The target is a DNA binding domain of the excisionase family.

Target sequence: MTKEIFLSGMTADQLSEMIRESLRNELRQLHPEPSAETPNYLTRRETARRLRISLVTLNDWVNRGRIRAHKIGGRVLFCDSDVEAALHRIVPIKSR

Starting nanobody, numbered sequentially like the target: QVQLVETGGGLVQPGGSLKLSCAASGSTDNIEETGWYRQAPGKQRELVATMDIEGYINSEDSVKGRFTISRDNAKNTVYLQMNSLKPEDTAVYYCNAAKYDGNFKPYWGQGTQVTVSS

Predicted complex (target, then binder):
């Protein structure tokens, strides 16, 4: 389940800009450009590294619904916001 | 199909060392991650250490500084050097290889017993 971020005090212009930016990122996923900016999606390995888990554990989390995977063009990708939400929801502060 | 065979387990006193080996055979292309997990009686299997294809290592905090994962690509073998062993390290140790060729498929060995006891 995707964790929502609440933004209080947001004007209509700020909301419109967020929607436009999200749409632009989705269009880049459908028609990738050779531009420097990457989409806000992560690969399986990038996601596992960000979450500090193995690929086996990541696959288990997907199967259990702990994180949402997107199949886009035959690839398995993870939305950056969903990965960040998983960090906050699960927050076991690991001892170093 | 990937077959994994673990060796090197055994009985050791606290403070001792063991080196586990896991030899992979079969269709070993597209393996993206290899590693070691362990399962003590009555507990869930837990990650010990993994290494991905680029050499990034992920390991459990309780074994950092004591256990070292390494890999010999020419032999399709992954190792776990275990030093300063403690009774709580007692478990069956499983080798894993995670393969992705359009579908995610983890392969597991049969396990090798490690017992740390005086």

All structures and binding outcomes here are computational predictions, and none has been measured.

## Design 1

Y56S, Y100K and F104H together make the modelled interaction much weaker than in the starting nanobody, which remains the reference. Three aromatic contacts are replaced: Y56 in CDR2 lies against target R49, while in CDR3, Y100 lies against target R44 and F104 covers target L55, V56 and N59. The variant has no reliable pose. Lost packing and a lysine beside an arginine are both plausible costs.

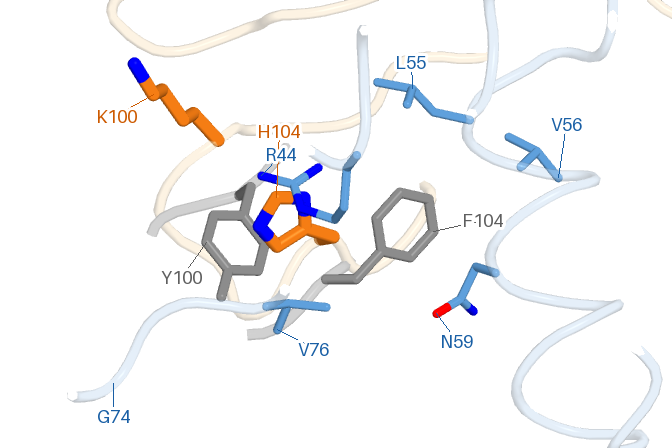
F104H and Y100K on the earlier pose near target R44, L55, V56 and N59, with old side chains gray, new ones orange and target residues blue. Throughout, dashed lines are the polar contacts of just the one model drawn; the text goes by what most predictions agree on, which may be fewer bonds.

## Design 2

With E32L in CDR1 and T50G in CDR2, the design ranks lower. Binder E32 forms a salt bridge with target R44, which leucine cannot do, and T50 only grazes target S54. The variant cannot be placed with confidence. The missing charge is a likely factor, though glycine may also loosen the strand leading into CDR2.

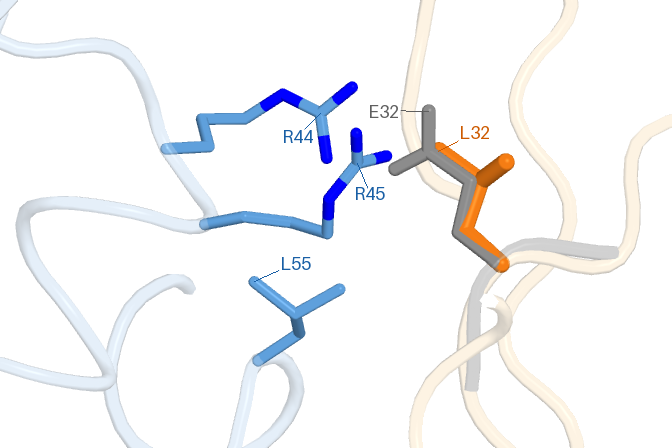
E32L laid onto the earlier pose beside target R44, R45 and L55.

## Design 3

D52P and Y56R, both in CDR2, give a much poorer predicted binder. In the reference, D52 rests against target R45 and pairs with target R49, the arginine that Y56 also touches. No dependable pose emerges. Proline may distort the loop, and the new arginine brings positive charge to an already basic patch.

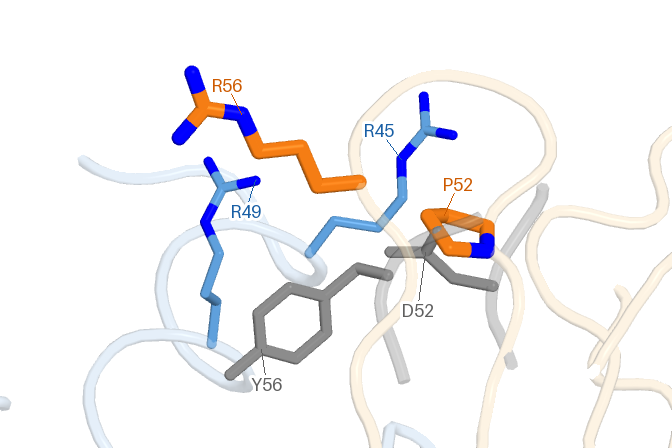
D52P and Y56R with target R45 and R49.

## Design 4

The pair E33L and T50N ranks far below the reference. Binder E33, in CDR1, sits against target S54 and L55 and hydrogen bonds to the L55 backbone, whereas T50 hardly reaches the target. A leucine side chain cannot accept that bond. This could explain the result, but the pose is uncertain and T50N may contribute.

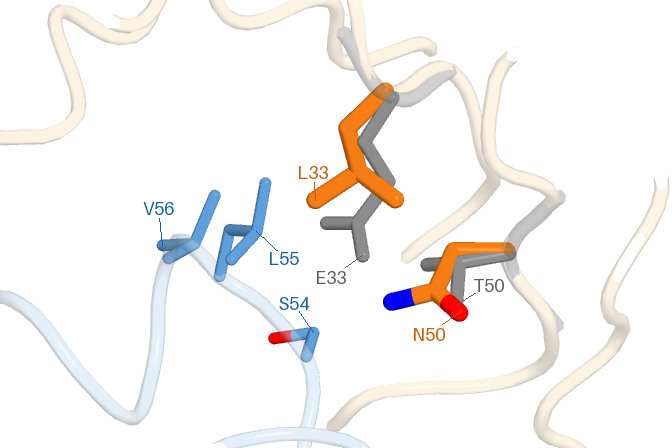
E33L and T50N laid onto the earlier pose near target S54, L55 and V56.

## Design 5

Combining E32R with N58F weakens the modelled interaction sharply. E32R reverses the charge that pairs with target R44. N58F, in CDR2, replaces a residue that hydrogen bonds to the backbone of target R52 with a ring that has no polar group. Either could be damaging, and there is no reliable pose to tell them apart.

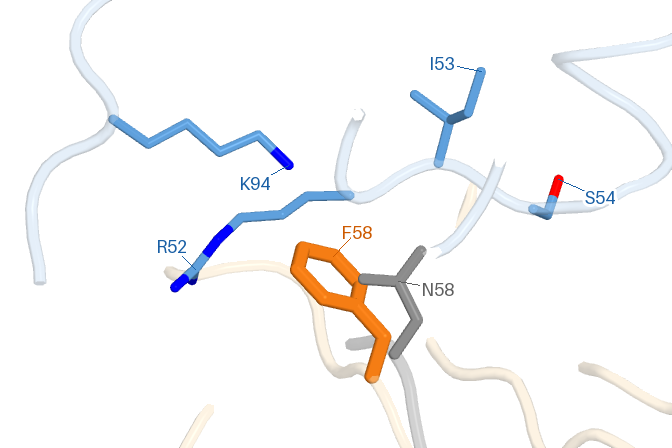
N58F laid onto the earlier pose near target R52, I53, S54 and K94.

## Design 6

E54I, Y56E and N58E, all in CDR2, produce a poorer predicted binder. The reference uses E54 for salt bridges with target R45 and R49, Y56 for packing on R49, and N58 for its bond to the target R52 backbone. The variant docks differently: I54 meets target R75, E56 makes a backbone hydrogen bond with target R45, and E58 lies against that same arginine. Neither new glutamate forms a salt bridge, which suggests that adding acid near this basic surface is not enough.

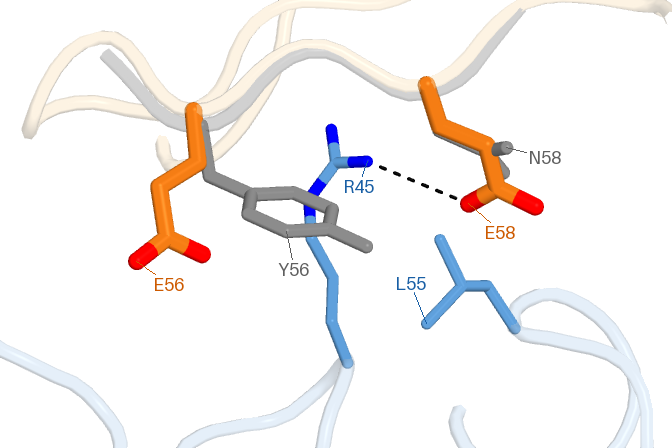
N58E and Y56E near target R45 and L55, with the old binder laid onto the new pose.

## Design 7

With D52Q, E54Q and Y100V, the modelled interaction gets stronger, and this design becomes the reference. The pose shifts, and CDR2 gives up the salt bridges from D52 to target R49 and from E54 to target R45 and R49. Binder Q52 only brushes target R45, A48 and L55, while Q54 rests on target M18. The smaller V100 still packs against target R44, now joined by binder F104.

Binder E32 trades its salt bridge with target R44 for one with R45, and framework K64 is no longer close to the like-charged target R52. The two CDR2 acids therefore appear dispensable. The gain may come from how the whole nanobody settles, and no single substitution can take the credit.

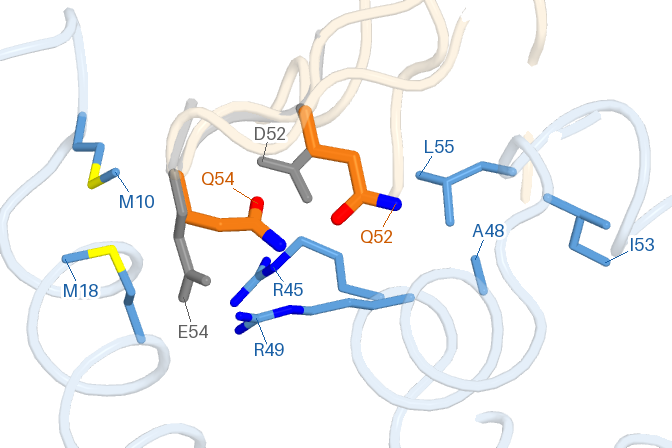
D52Q and E54Q near target M18, R45, A48, R49 and L55, with the old binder laid onto the new pose.

## Design 8

Adding E32W, Y56W and G102D to the new reference makes it rank much lower. E32W removes the salt bridge with target R45, Y56W enlarges the ring on target R49, and G102D adds a side chain where CDR3 skims target R44, G74 and V76. The prediction settles on no clear pose. Lost charge pairing or crowding at 102 could be responsible, and the effect of the larger ring cannot be read separately.

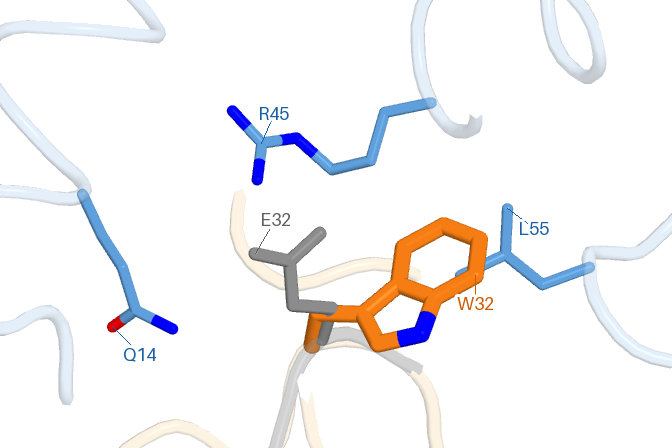
E32W laid onto the earlier pose near target Q14, R45 and L55.

## Design 9

Three CDR3 substitutions, G102A, N103K and F104I, yield a far poorer predicted binder. In a shifted pose, A102 gains a backbone hydrogen bond with target R44, and K103 grazes R44 but loses the light contact N103 has with target K71. Binder I104 keeps the packing on target R44, L55 and N59, loses target V56 and adds a backbone hydrogen bond with N59.

These contacts do little to explain so large a drop. Repulsion may play a part, since K103 adds positive charge and binder K64 again approaches target R52.

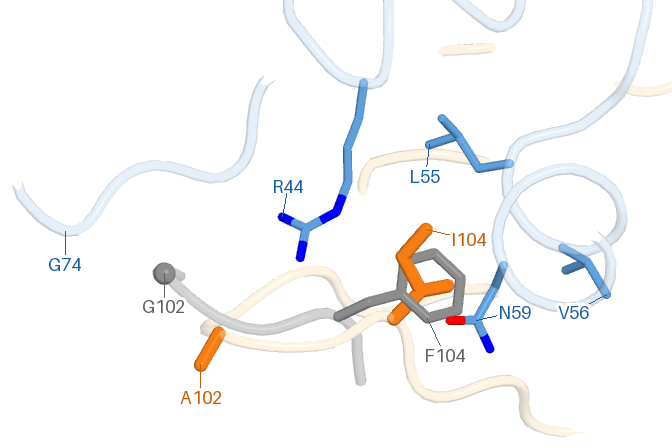
F104I and G102A with target R44, L55, V56, N59 and G74.

## Design 10

The modelled interaction is much weaker with Q54Y, Y56D and N103S. In the reference, Q54 lies on target M18, Y56 lies on target R49, and N103 lightly touches target R44 and K71. The variant's placement is unreliable. Aspartate could in principle pair with R49, but it gives up the broad face that a ring offers an arginine, which may matter more.

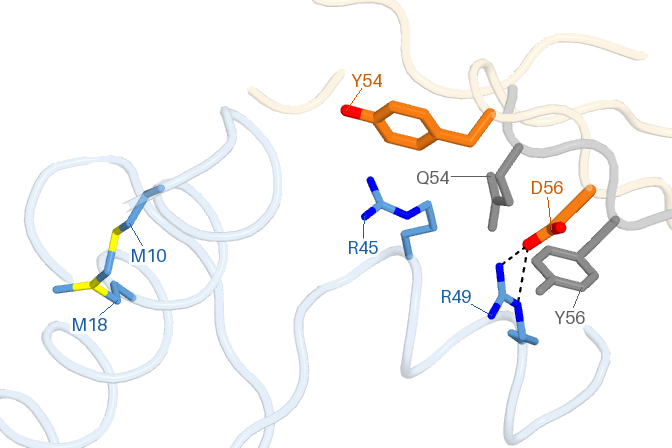
Y56D and Q54Y near target M10, M18, R45 and R49.

## Design 11

N58Q, G102L and N103T send the design far down the ranking. All three positions make only faint contact in the reference: N58 with target R52, I53 and S54, and G102 and N103 with the region around target R44. No trustworthy pose results, and such light contacts do not account for the loss. One possibility is that CDR3 needs the small size or flexibility of glycine at 102.

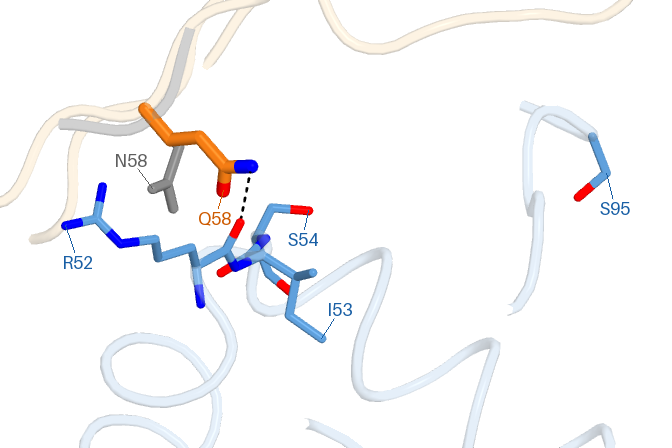
N58Q near target R52, I53, S54 and S95.

## Design 12

A design carrying Y56D, G102Y and N103T is a much poorer predicted binder. It removes the ring from target R49 and puts a bulky tyrosine where glycine passes target R44, G74 and V76, while also replacing the lightly engaged N103. The pose is again undetermined. Each substitution echoes an earlier loss, though none is tested alone.

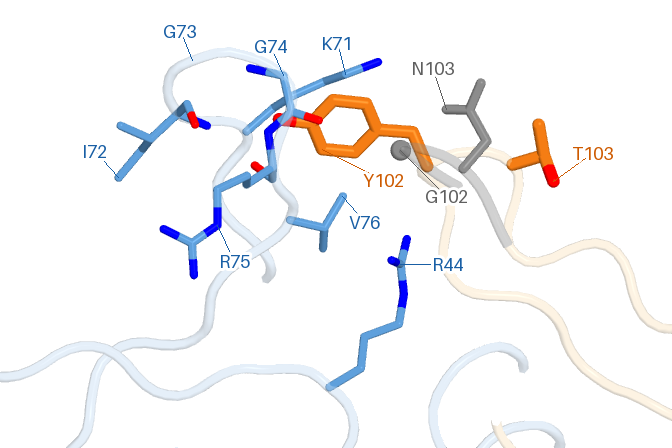
G102Y and N103T laid onto the earlier pose near target R44, K71, G74 and V76.

## Design 13

I31V, N58R and F104P greatly weaken the modelled interaction. Binder I31, in CDR1, has a backbone hydrogen bond with target Q14 that valine could presumably keep. The other two look more disruptive: arginine at 58 would sit near target R52, and proline at 104 would constrain CDR3 and cover less of target R44, L55, V56 and N59. Without a credible pose, these remain inferences.

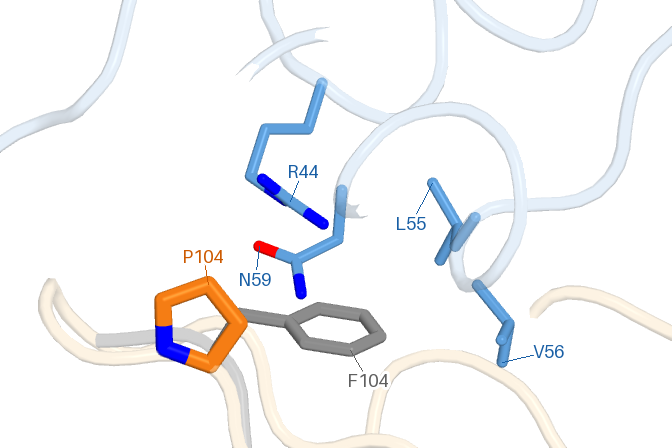
F104P with target R44, L55, V56 and N59.

## Design 14

With E33N and S59N, the nanobody ranks much lower and has no well-defined pose. Binder S59, in CDR2, makes no lasting contact with the target, so suspicion falls on E33N. Asparagine is shorter and neutral, and may fail to reproduce glutamate's packing on target S54 and L55 or its bond to the L55 backbone. That reading also fits the loss seen with E33L.

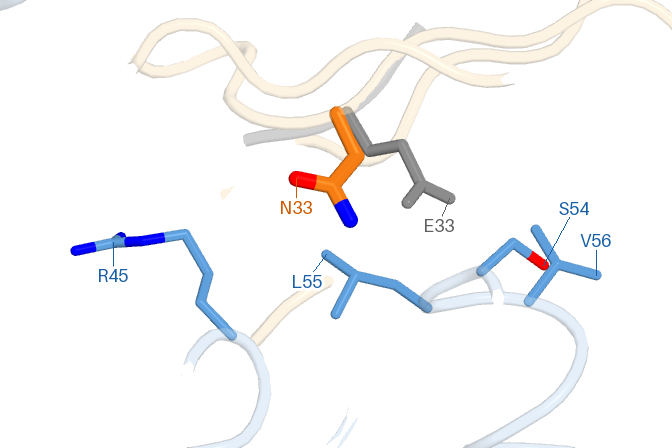
E33N laid onto the earlier pose near target R45, S54, L55 and V56.

## Design 15

N30R, Y56F and S59R give a poorer predicted binder. Binder F56 keeps the tyrosine's packing on target R49 and extends it to target R52, and binder Q54 picks up target R45. Neither new arginine holds a contact, and the faint touch between N30 in CDR1 and target Q14 disappears. The added packing does not explain the decline, which may reflect extra positive charge facing a basic target.

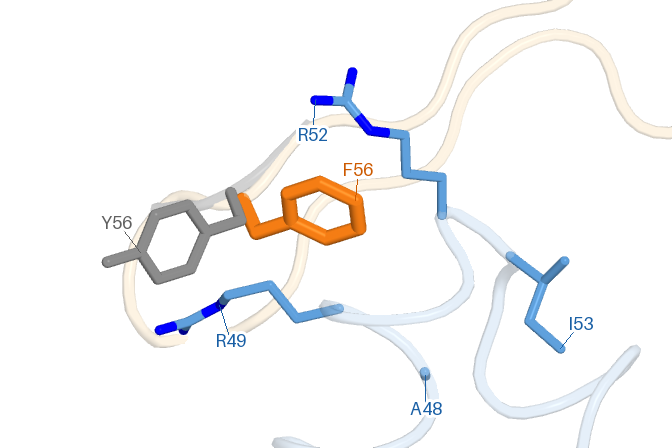
Y56F with target A48, R49, R52 and I53.

## Design 16

Y56W and F104L strengthen the modelled interaction, and both are carried forward. Binder W56 spans target R49 and R52, where tyrosine packs only on R49, and its broad ring is well suited to lying against arginines. Binder L104 retains target R44, L55 and N59, and G102 gains a backbone hydrogen bond with R44. Both position 104 and framework Y37 lose their packing on target V56.

Y56W also appears in design 8, so that loss probably owes more to E32W or G102D. Here the two substitutions share the credit. Similar contacts occur in the lower-ranking designs 9 and 15, so the contacts alone do not explain the gain.

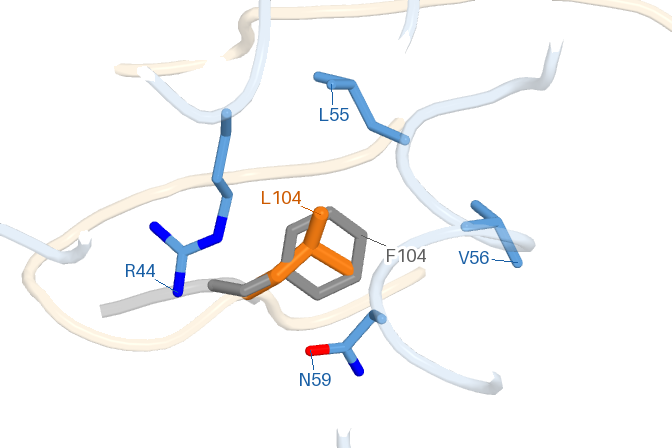
F104L with target R44, L55, V56 and N59.

## The resulting nanobody

Design 16 is the best overall and ranks far above the start, with moderate confidence in its predicted interface. It carries D52Q, E54Q, Y56W, Y100V and F104L.

Final sequence: QVQLVETGGGLVQPGGSLKLSCAASGSTDNIEETGWYRQAPGKQRELVATMQIQGWINSEDSVKGRFTISRDNAKNTVYLQMNSLKPEDTAVYYCNAAKVDGNLKPYWGQGTQVTVSS

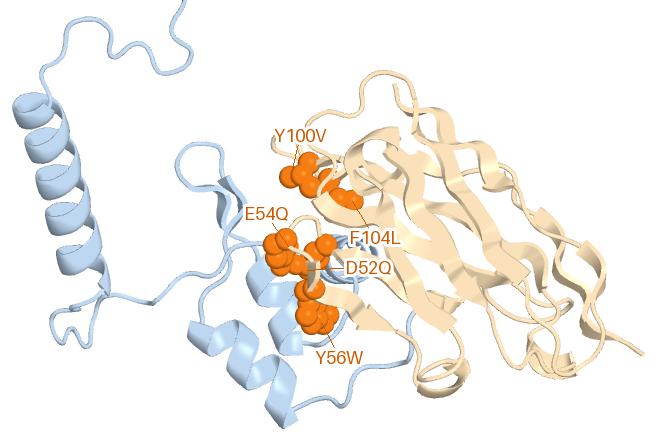
The whole final complex, with the target pale blue, the binder pale orange and side chains that differ from the start as orange spheres.

## What the predictions favor

The predictions favor a binder that meets the target's arginines with packing and a few well-placed polar groups. In CDR1, they favor glutamate at 32, paired with target R45, and at 33, bonded to the target L55 backbone. In CDR2, they favor a large aromatic at 56 across target R49 and R52, and asparagine at 58 for the R52 backbone. Neutral glutamines serve at 52 and 54, with binder Q52 bonding to the target R45 backbone and I53 packing on that arginine.

In CDR3, the favored combination is valine at 100, glycine at 102 beside target R44, asparagine at 103, and leucine at 104 against target R44, L55 and N59. The framework also contributes: binder Y37 hydrogen bonds to target S54, binder Q44 hydrogen bonds to target R96, and binder E60 forms a salt bridge with target K94.

The predictions disfavor added lysine or arginine, proline at 52 or 104, a non-aromatic residue at 56, and replacement of binder E32, E33, N58, G102 or N103. Every design changes several positions at once, so these preferences are inferred from combinations.